# Mutations in a nanobody designed against an SsgA family regulator

The target is a Streptomyces SsgA family sporulation/cell division regulator: MATFSDGSLPDQRSTTRRVIAHQVREDTRIPVTTTLRYDSRDPYAVGFVFHVAPGADVVWYVDRGMLHAGVDAPAGTGDVRVSPSPGGEVLLDLDRDGHRALIAVDRGPLVKLLRKSYALVPLGGESAHLDWTAVTDALAS

The starting binder is a nanobody, numbered sequentially rather than by an antibody scheme: QLQLVESGGGLVQAGGSMRLSCAASRNIINYAVGWHRQAPGKQRELVAKIIKEDTDYADSVKGRFTISRDNTKNTVYLQMNSLKVEDTAVYYCAAFRLSTLLAYWGQGTQVTVSS

Here is the predicted structure of the unmutated complex.
């Protein structure tokens, strides 16, 4: 049976980490304050909350398994690709509705977030954390 | 905005088989996806659902229908075997992310099972 926190504070079900990512363009690197987030209620995804301006967040959800693979070797196809960079960064190649962004994130903090996420939900053990009742209700609506 | 397009419907004899496809406009690897159907004069019924590799089915179709996905094609399938006249309906796929609770629906594809 799925249970929700009463909407108060994050409990033992999530972890976050604040970092400075960089949007990479041909001749510039633009720093973007970014919150990395994992929530066991959405166990397959890692959230990247890009704080692009006051009151303006852009959120991308990236598959955790792809991200796990992508920190060491190119992974993903289509609208999300993840690959390591020679400078100790991980590159996210994000394409939403024809708008492409290349985001660099330091490998160390990303790996630390992933390790904390494995303590919440083991990699490969995500299905045991799904609430099929909530899924059924959402799809039936 | 995520768009879903169903295809593969049509006319089939009872006892026959048919495969429906739900093609997504972008990656749906982290979405829960369901197939619903609506027969004339009836309420919409969830018949099959999938997230990653975990599947579940309505009792009325269990053993006859199989839901699957190919994430490299952003597509979810519904294989329908041993079709019955009562399976006649418009079939819709829907996709939903657990973290946002936003659902997206396709336009539907007609399946008609003749005796």
């Amino acid at each position: 049976m799925a249970t929700f926190s009463d909407g108060s504070l994050p409990d033992q079900r999530s972890t976050t980490r604040r970092v400075i990512a960089h949007q990479v363009r041909e001749d510039t690197r633009i720093p973007v304050t970014t919150t990395l987030r994992y929530d066991s209620r959405d166990p397959y995804a890692v959230g990247f909350v890009f704080h692009v301006a006051p009151g303006a967040d852009v959120v991308w959800y990236v598959d955790r398994g792809m991200l796990h693979a992508g920190v060491d070797a190119p992974a993903g196809t289509g609208d999300v690709r993840v690959s390591p960079s020679p400078g100790g960064e991980v590159l996210l190649d994000l394409d939403r509705d024809g708008h492409r962004a290349l985001i660099a994130v330091d490998r160390g903090p990303l790996v630390k977030l992933l390790r904390k996420s494995y303590a919440l939900v083991p990699l490969g053990g995500e299905s045991a954390h799904l609430d099929w009742t909530a899924v059924t209700d959402a799809l039936a609506s | 905005q995520l768009q879903l397009v169903e295809s593969g419907g049509g006319l089939v004899q009872a006892g026959g088989s048919m495969r429906l496809s739900c093609a997504a406009s972008r990656n749906i690897i982290n979405y829960a996806v369901g197939w619903h159907r609506q027969a004339p004069g009836k309420q919409r019924e969830l018949v099959a659902k999938i997230i990653k590799e975990d599947t579940d089915y309505a009792d009325s179709v269990k053993g006859r229908f199989t839901i699957s996905r190919d994430n490299t094609k952003n597509t979810v399938y519904l294989q329908m075997n041993s079709l019955k006249v009562e399976d006649t309906a418009v079939y819709y796929c829907a996709a939903f992310r657990l973290s946002t609770l936003l659902a997206y629906w396709g336009q539907g594809t007609q399946v008609t099972v003749s005796s």

Nothing here has been assayed; all structures and effects on binding are computed predictions.

1. The N30L candidate is predicted to bind far more strongly than the starting design. In the binder's CDR1, N30 rests only against target D63, whereas leucine also reaches Y44, A45, Y61 and V62. A nonpolar side chain probably suits this largely aromatic and aliphatic patch better than an amide. The candidate becomes the template, the design on which further mutations are made.

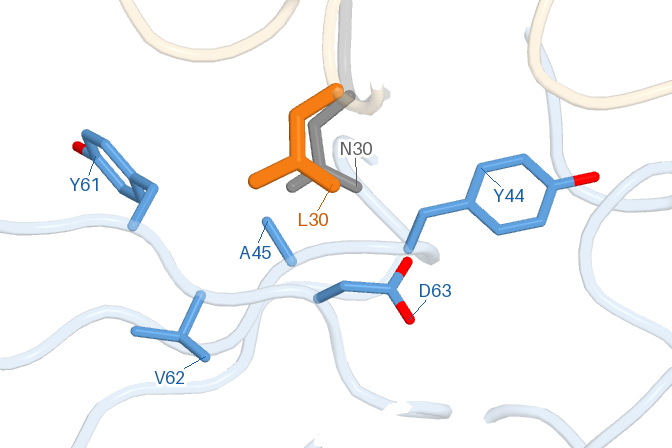
N30L beside target Y44, A45, Y61, V62 and D63, with the old side chain gray, the new one orange and target residues blue. Throughout, dashed lines are the polar contacts of just the one model drawn; the text follows the consensus of the predictions, so the two can differ.

2. Here G34E is examined, and predicted binding is greatly diminished. Binder G34, in CDR1, only grazes target L139. Glutamate presses against that leucine, but framework H36 loses its hydrogen bond to the L139 backbone, and binder L46 leaves target T136. A larger, charged group seems to fit poorly against this hydrophobic helix face. The template is unchanged.

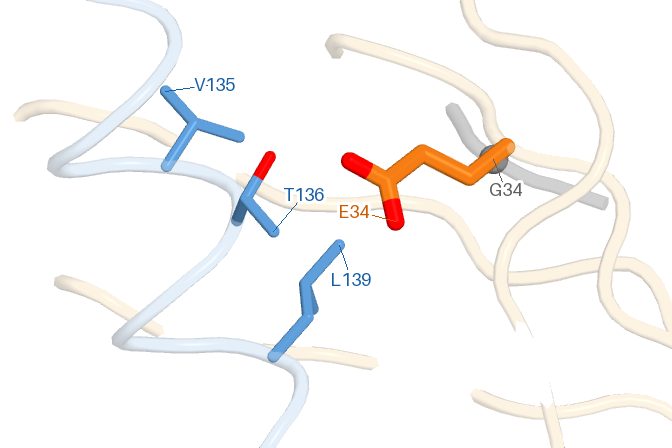
G34E near target V135, T136 and L139.

3. After I51L, the modelled interface is plausibly as stable as before. At this CDR2 position, both isomers lie against target Y44, L130 and W132, which suggests that the patch accepts either branching pattern in an aliphatic side chain of this size. The template keeps I51.

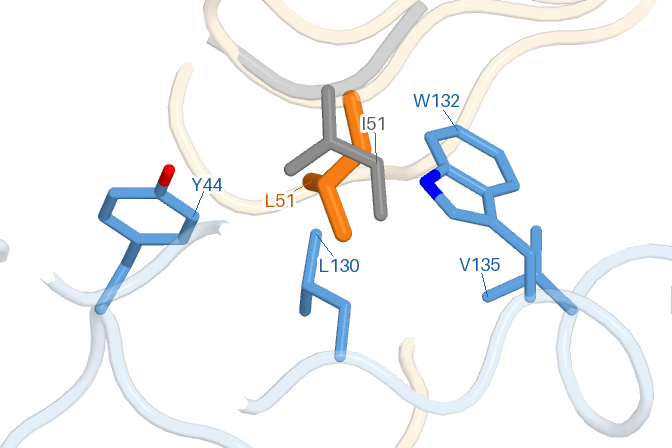
I51L with target Y44, L130, W132 and V135.

4. When L98M is introduced into the template, predicted binding is essentially unchanged. Methionine in CDR3 meets target D42 as leucine does, and is similarly nonpolar. Neighbouring binder S99 loses a hydrogen bond to D42 without evident net cost. The mutation is not carried forward.

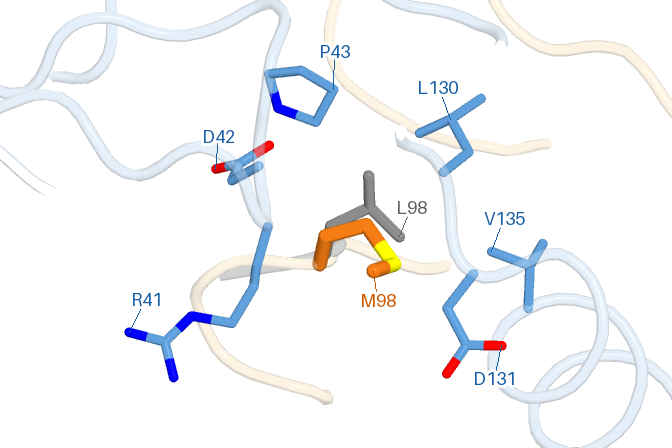
L98M among target R41, D42, P43, L130 and V135.

5. The K52R+F96L candidate is predicted to bind far better and becomes the template. In CDR2, arginine preserves lysine's contact with target Y44 and its salt bridge to D63; in CDR3, leucine sits against target A138 and L139 as phenylalanine does. The differences lie nearby: binder I51 exchanges target Y44 for V135, binder S99 gains a hydrogen bond to target Y61, and binder L101 reaches target A138. The loops may settle more closely, although neither mutation can be credited alone.

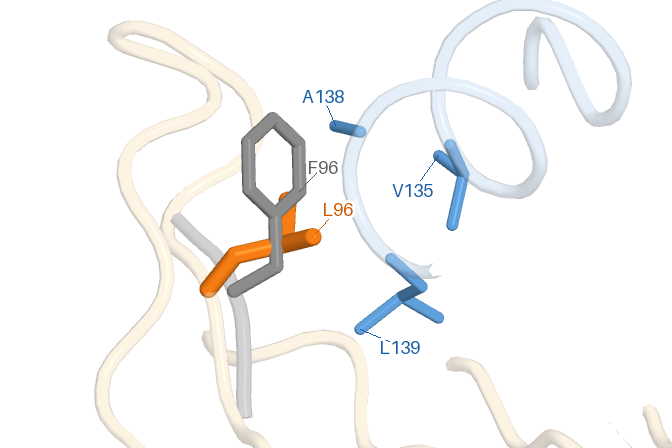
F96L beside target V135, A138 and L139.

6. The interaction made by the L98N candidate is computed to be much weaker than the template's. The side chain moves from target D42 to R41. Binder L46 and K49 lose target L139 and binder I51 loses target V135, although binder W105 and L96, respectively, pick up those residues. Since methionine is tolerated here, a longer nonpolar side chain may help seat CDR3. L98 stays.

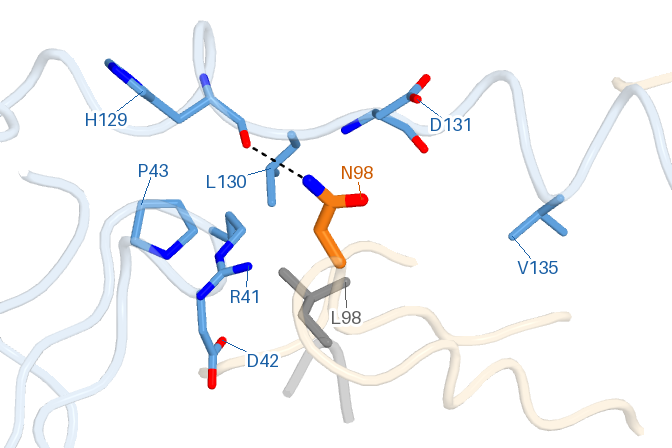
L98N with target R41, D42, P43, L130 and V135.

7. With L30Y+L96V, expected binding is sharply reduced. Binder Y30 adds hydrogen bonds to the backbone of target Y61 and D63 but gives up leucine's contact with Y44. Binder V96 still meets target A138 and L139, while binder L46 parts from target T136 and L139, and binder S99 loses its bond to Y61. Either mutation could be responsible, and neither is retained.

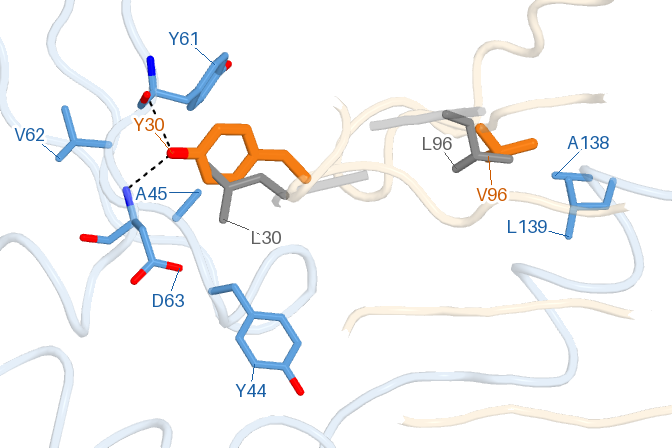
L30Y+L96V with target Y44, Y61, D63, A138 and L139.

8. The interface after T55V is predicted to be about as stable as the template's. Binder T55, in CDR2, just brushes target W132, and valine makes no lasting contact. Binder K49 slips off target L139, apparently at little cost. The position seems peripheral, and threonine remains.

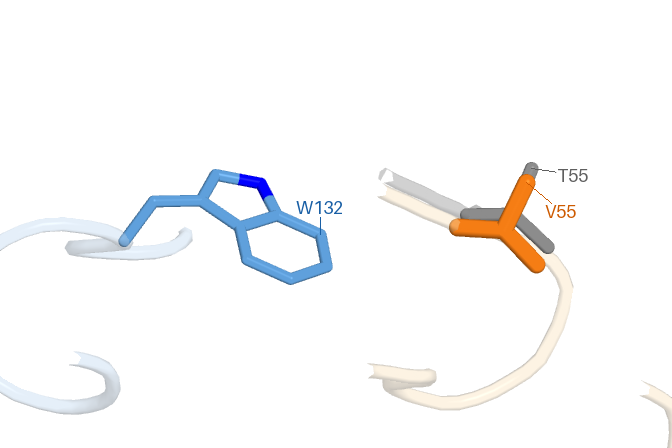
T55V near target W132.

9. Introducing E53T+L102E leaves modelled binding essentially where it was. Neither binder position, 53 in CDR2 or 102 in CDR3, engages the target consistently before or after mutation. This probably explains why removing a negative charge from one loop and adding it to the other matters so little. The template stands.

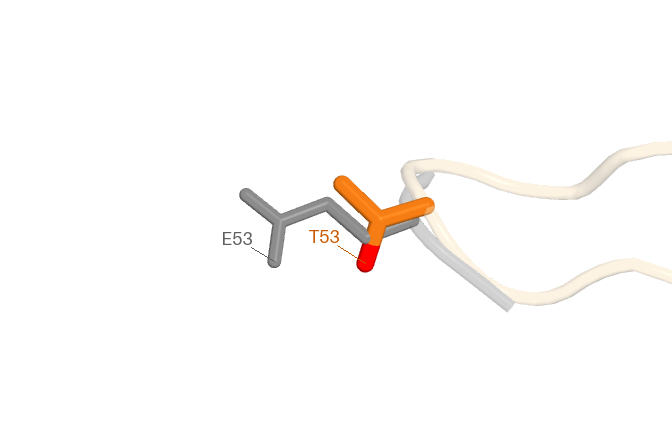
E53T, with no target residue close enough to be drawn.

10. The L98N+S99I candidate is predicted to bind far worse and is dropped. Binder N98 leaves target D42, bonds to the R41 backbone and touches L130 and V135. Binder I99 stays against D42 but lacks serine's hydrogen bonds to it, along with the bond and contact to target Y61. Losing the hydroxyl plausibly hurts, yet L98N is strongly unfavorable by itself, so the cost of S99I remains unknown.

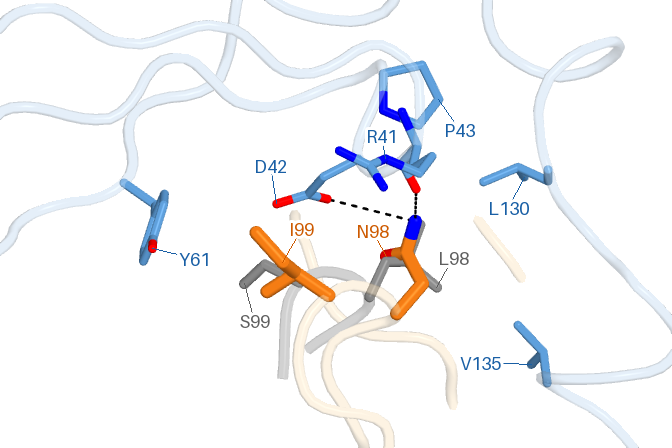
L98N+S99I among target R41, D42, Y61, L130 and V135.

11. The N27H candidate loses much predicted strength against the template. Binder N27, in CDR1, skims target D79, whereas histidine leans on V80. Elsewhere, binder D54 and S99 lose their respective hydrogen bonds to target S127 and Y61, and binder L46 leaves target T136. Such scattered losses suggest that the ring shifts the whole pose. N27 is kept.

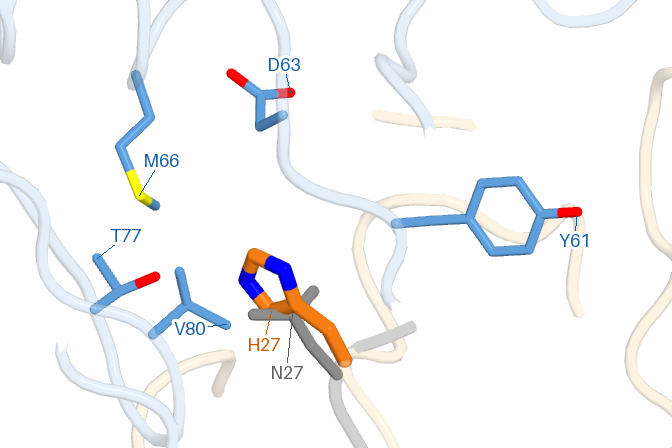
N27H near target Y61, D63, M66, T77 and V80, with the old binder laid onto the new pose.

12. Here L30M+L96I is examined, and computed binding falls steeply. Binder M30 keeps leucine's partners except target Y44, binder I96 still touches target A138 and L139, and binder D54 loses its bond to target S127. As in candidate 7, loss of the Y44 contact coincides with a beta-branched residue at binder position 96, so the two explanations cannot be separated. Both leucines remain.

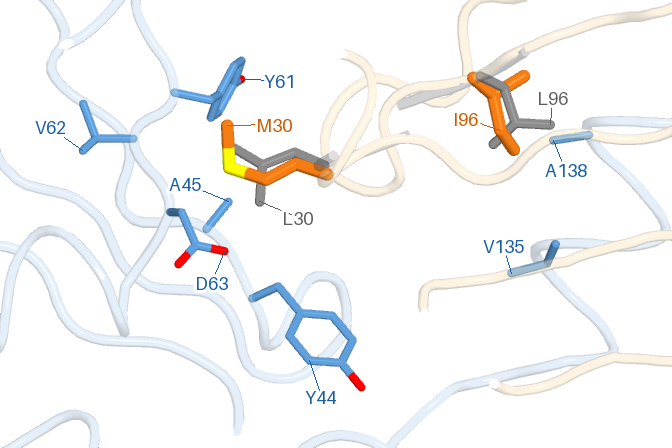
L30M+L96I with target Y44, Y61, D63, V135 and A138.

13. After A32Y+I51Y, the modelled interface is plausibly less stable. Binder A32, in CDR1, scarcely reaches target V135, while tyrosine spans W132, V135 and L139. Binder Y51 keeps target L130 and W132, trades V135 for Y44 and hydrogen-bonds to D42. However, framework H36 loses its bond to L139, and framework L46 leaves both T136 and L139. The added bulk may prop the framework away from the target helix. The pair is set aside.

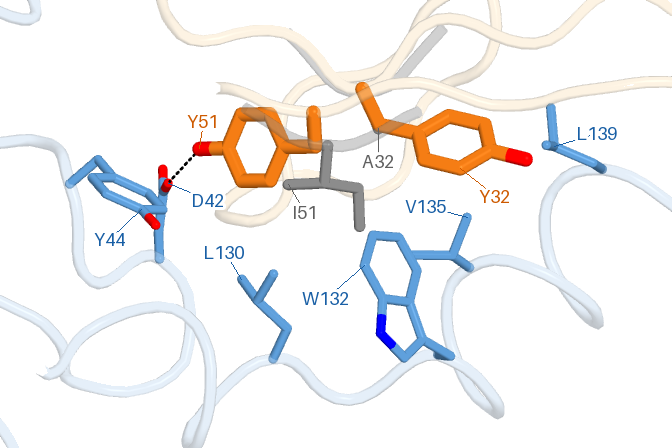
A32Y+I51Y among target D42, Y44, L130, W132, V135 and L139.

14. When I51W+A94Y is introduced, predicted binding is greatly weakened. Binder W51 retains target L130 and W132 and swaps V135 for Y44. In CDR3, Y94 bears on target L139, which alanine hardly touches. Although CDR1 gains contacts, binder L30 loses target V62 and binder L46 again loses target T136 and L139. Crowding by either ring is a possible cause, and the template is retained.

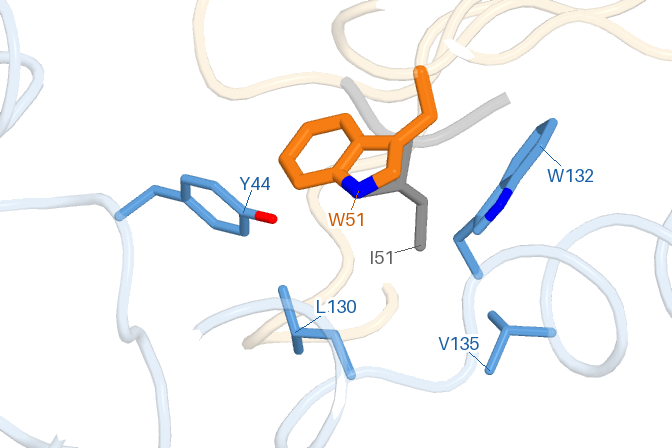
I51W beside target Y44, L130, W132 and V135.

15. The R52N+L98Y candidate is expected to bind far worse and is discarded. The short, neutral N52 forfeits the salt bridge to target D63 and most of the contact with Y44. Binder Y98 turns from target D42 toward Y44, L130 and W132. Meanwhile, binder L30 loses target V62, and binder L46 slides from target T136 and L139 to A140. The missing charge, the larger ring or both may account for the decline.

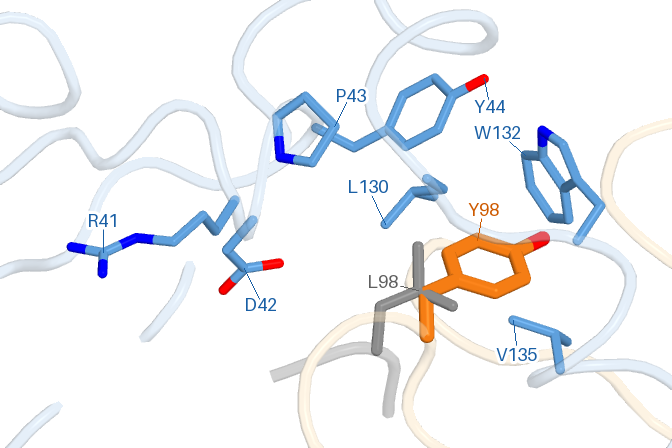
L98Y with target D42, Y44, L130 and W132.

The best design overall is candidate 5, which carries N30L+K52R+F96L and is predicted to bind far better than the start: QLQLVESGGGLVQAGGSMRLSCAASRNIILYAVGWHRQAPGKQRELVAKIIREDTDYADSVKGRFTISRDNTKNTVYLQMNSLKVEDTAVYYCAALRLSTLLAYWGQGTQVTVSS

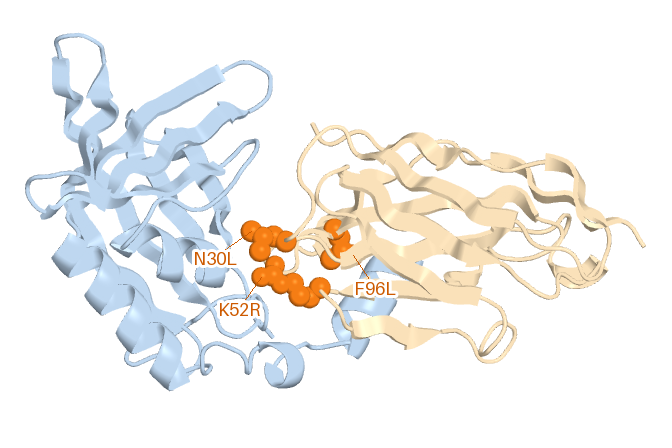
The final complex, with the target pale blue, the binder pale orange and the side chains of N30L+K52R+F96L as orange spheres.

The predictions favor a binder that covers two regions of this target. The first surrounds target Y44 and Y61 and includes the acidic D42 and D63. Leucine at binder position 30 gives the only gain traced to a single mutation. Around it, binder R52 and R97 supply positive charges to D63 and D42, respectively, and the small, polar S99 hydrogen-bonds to D42 and Y61. Binder position 98 favors leucine or methionine over asparagine.

The second region is the hydrophobic stretch from target L130 to L139. It is met by a medium aliphatic residue at binder position 51 and by binder L46, L96 and L101, with hydrogen bonds from binder H36 and K49 and, at its edge, D54. The advantage of L96 and R52 over the starting residues is shown only as a pair.

The predictions disfavor histidine at binder position 27, glutamate at 34, and the tested pairs that place large aromatic rings at 51 together with 32 or 94. Every candidate with weaker predicted binding but one also disturbs the hold of framework L46 on the target helix, so a new local contact should be weighed against what it displaces elsewhere.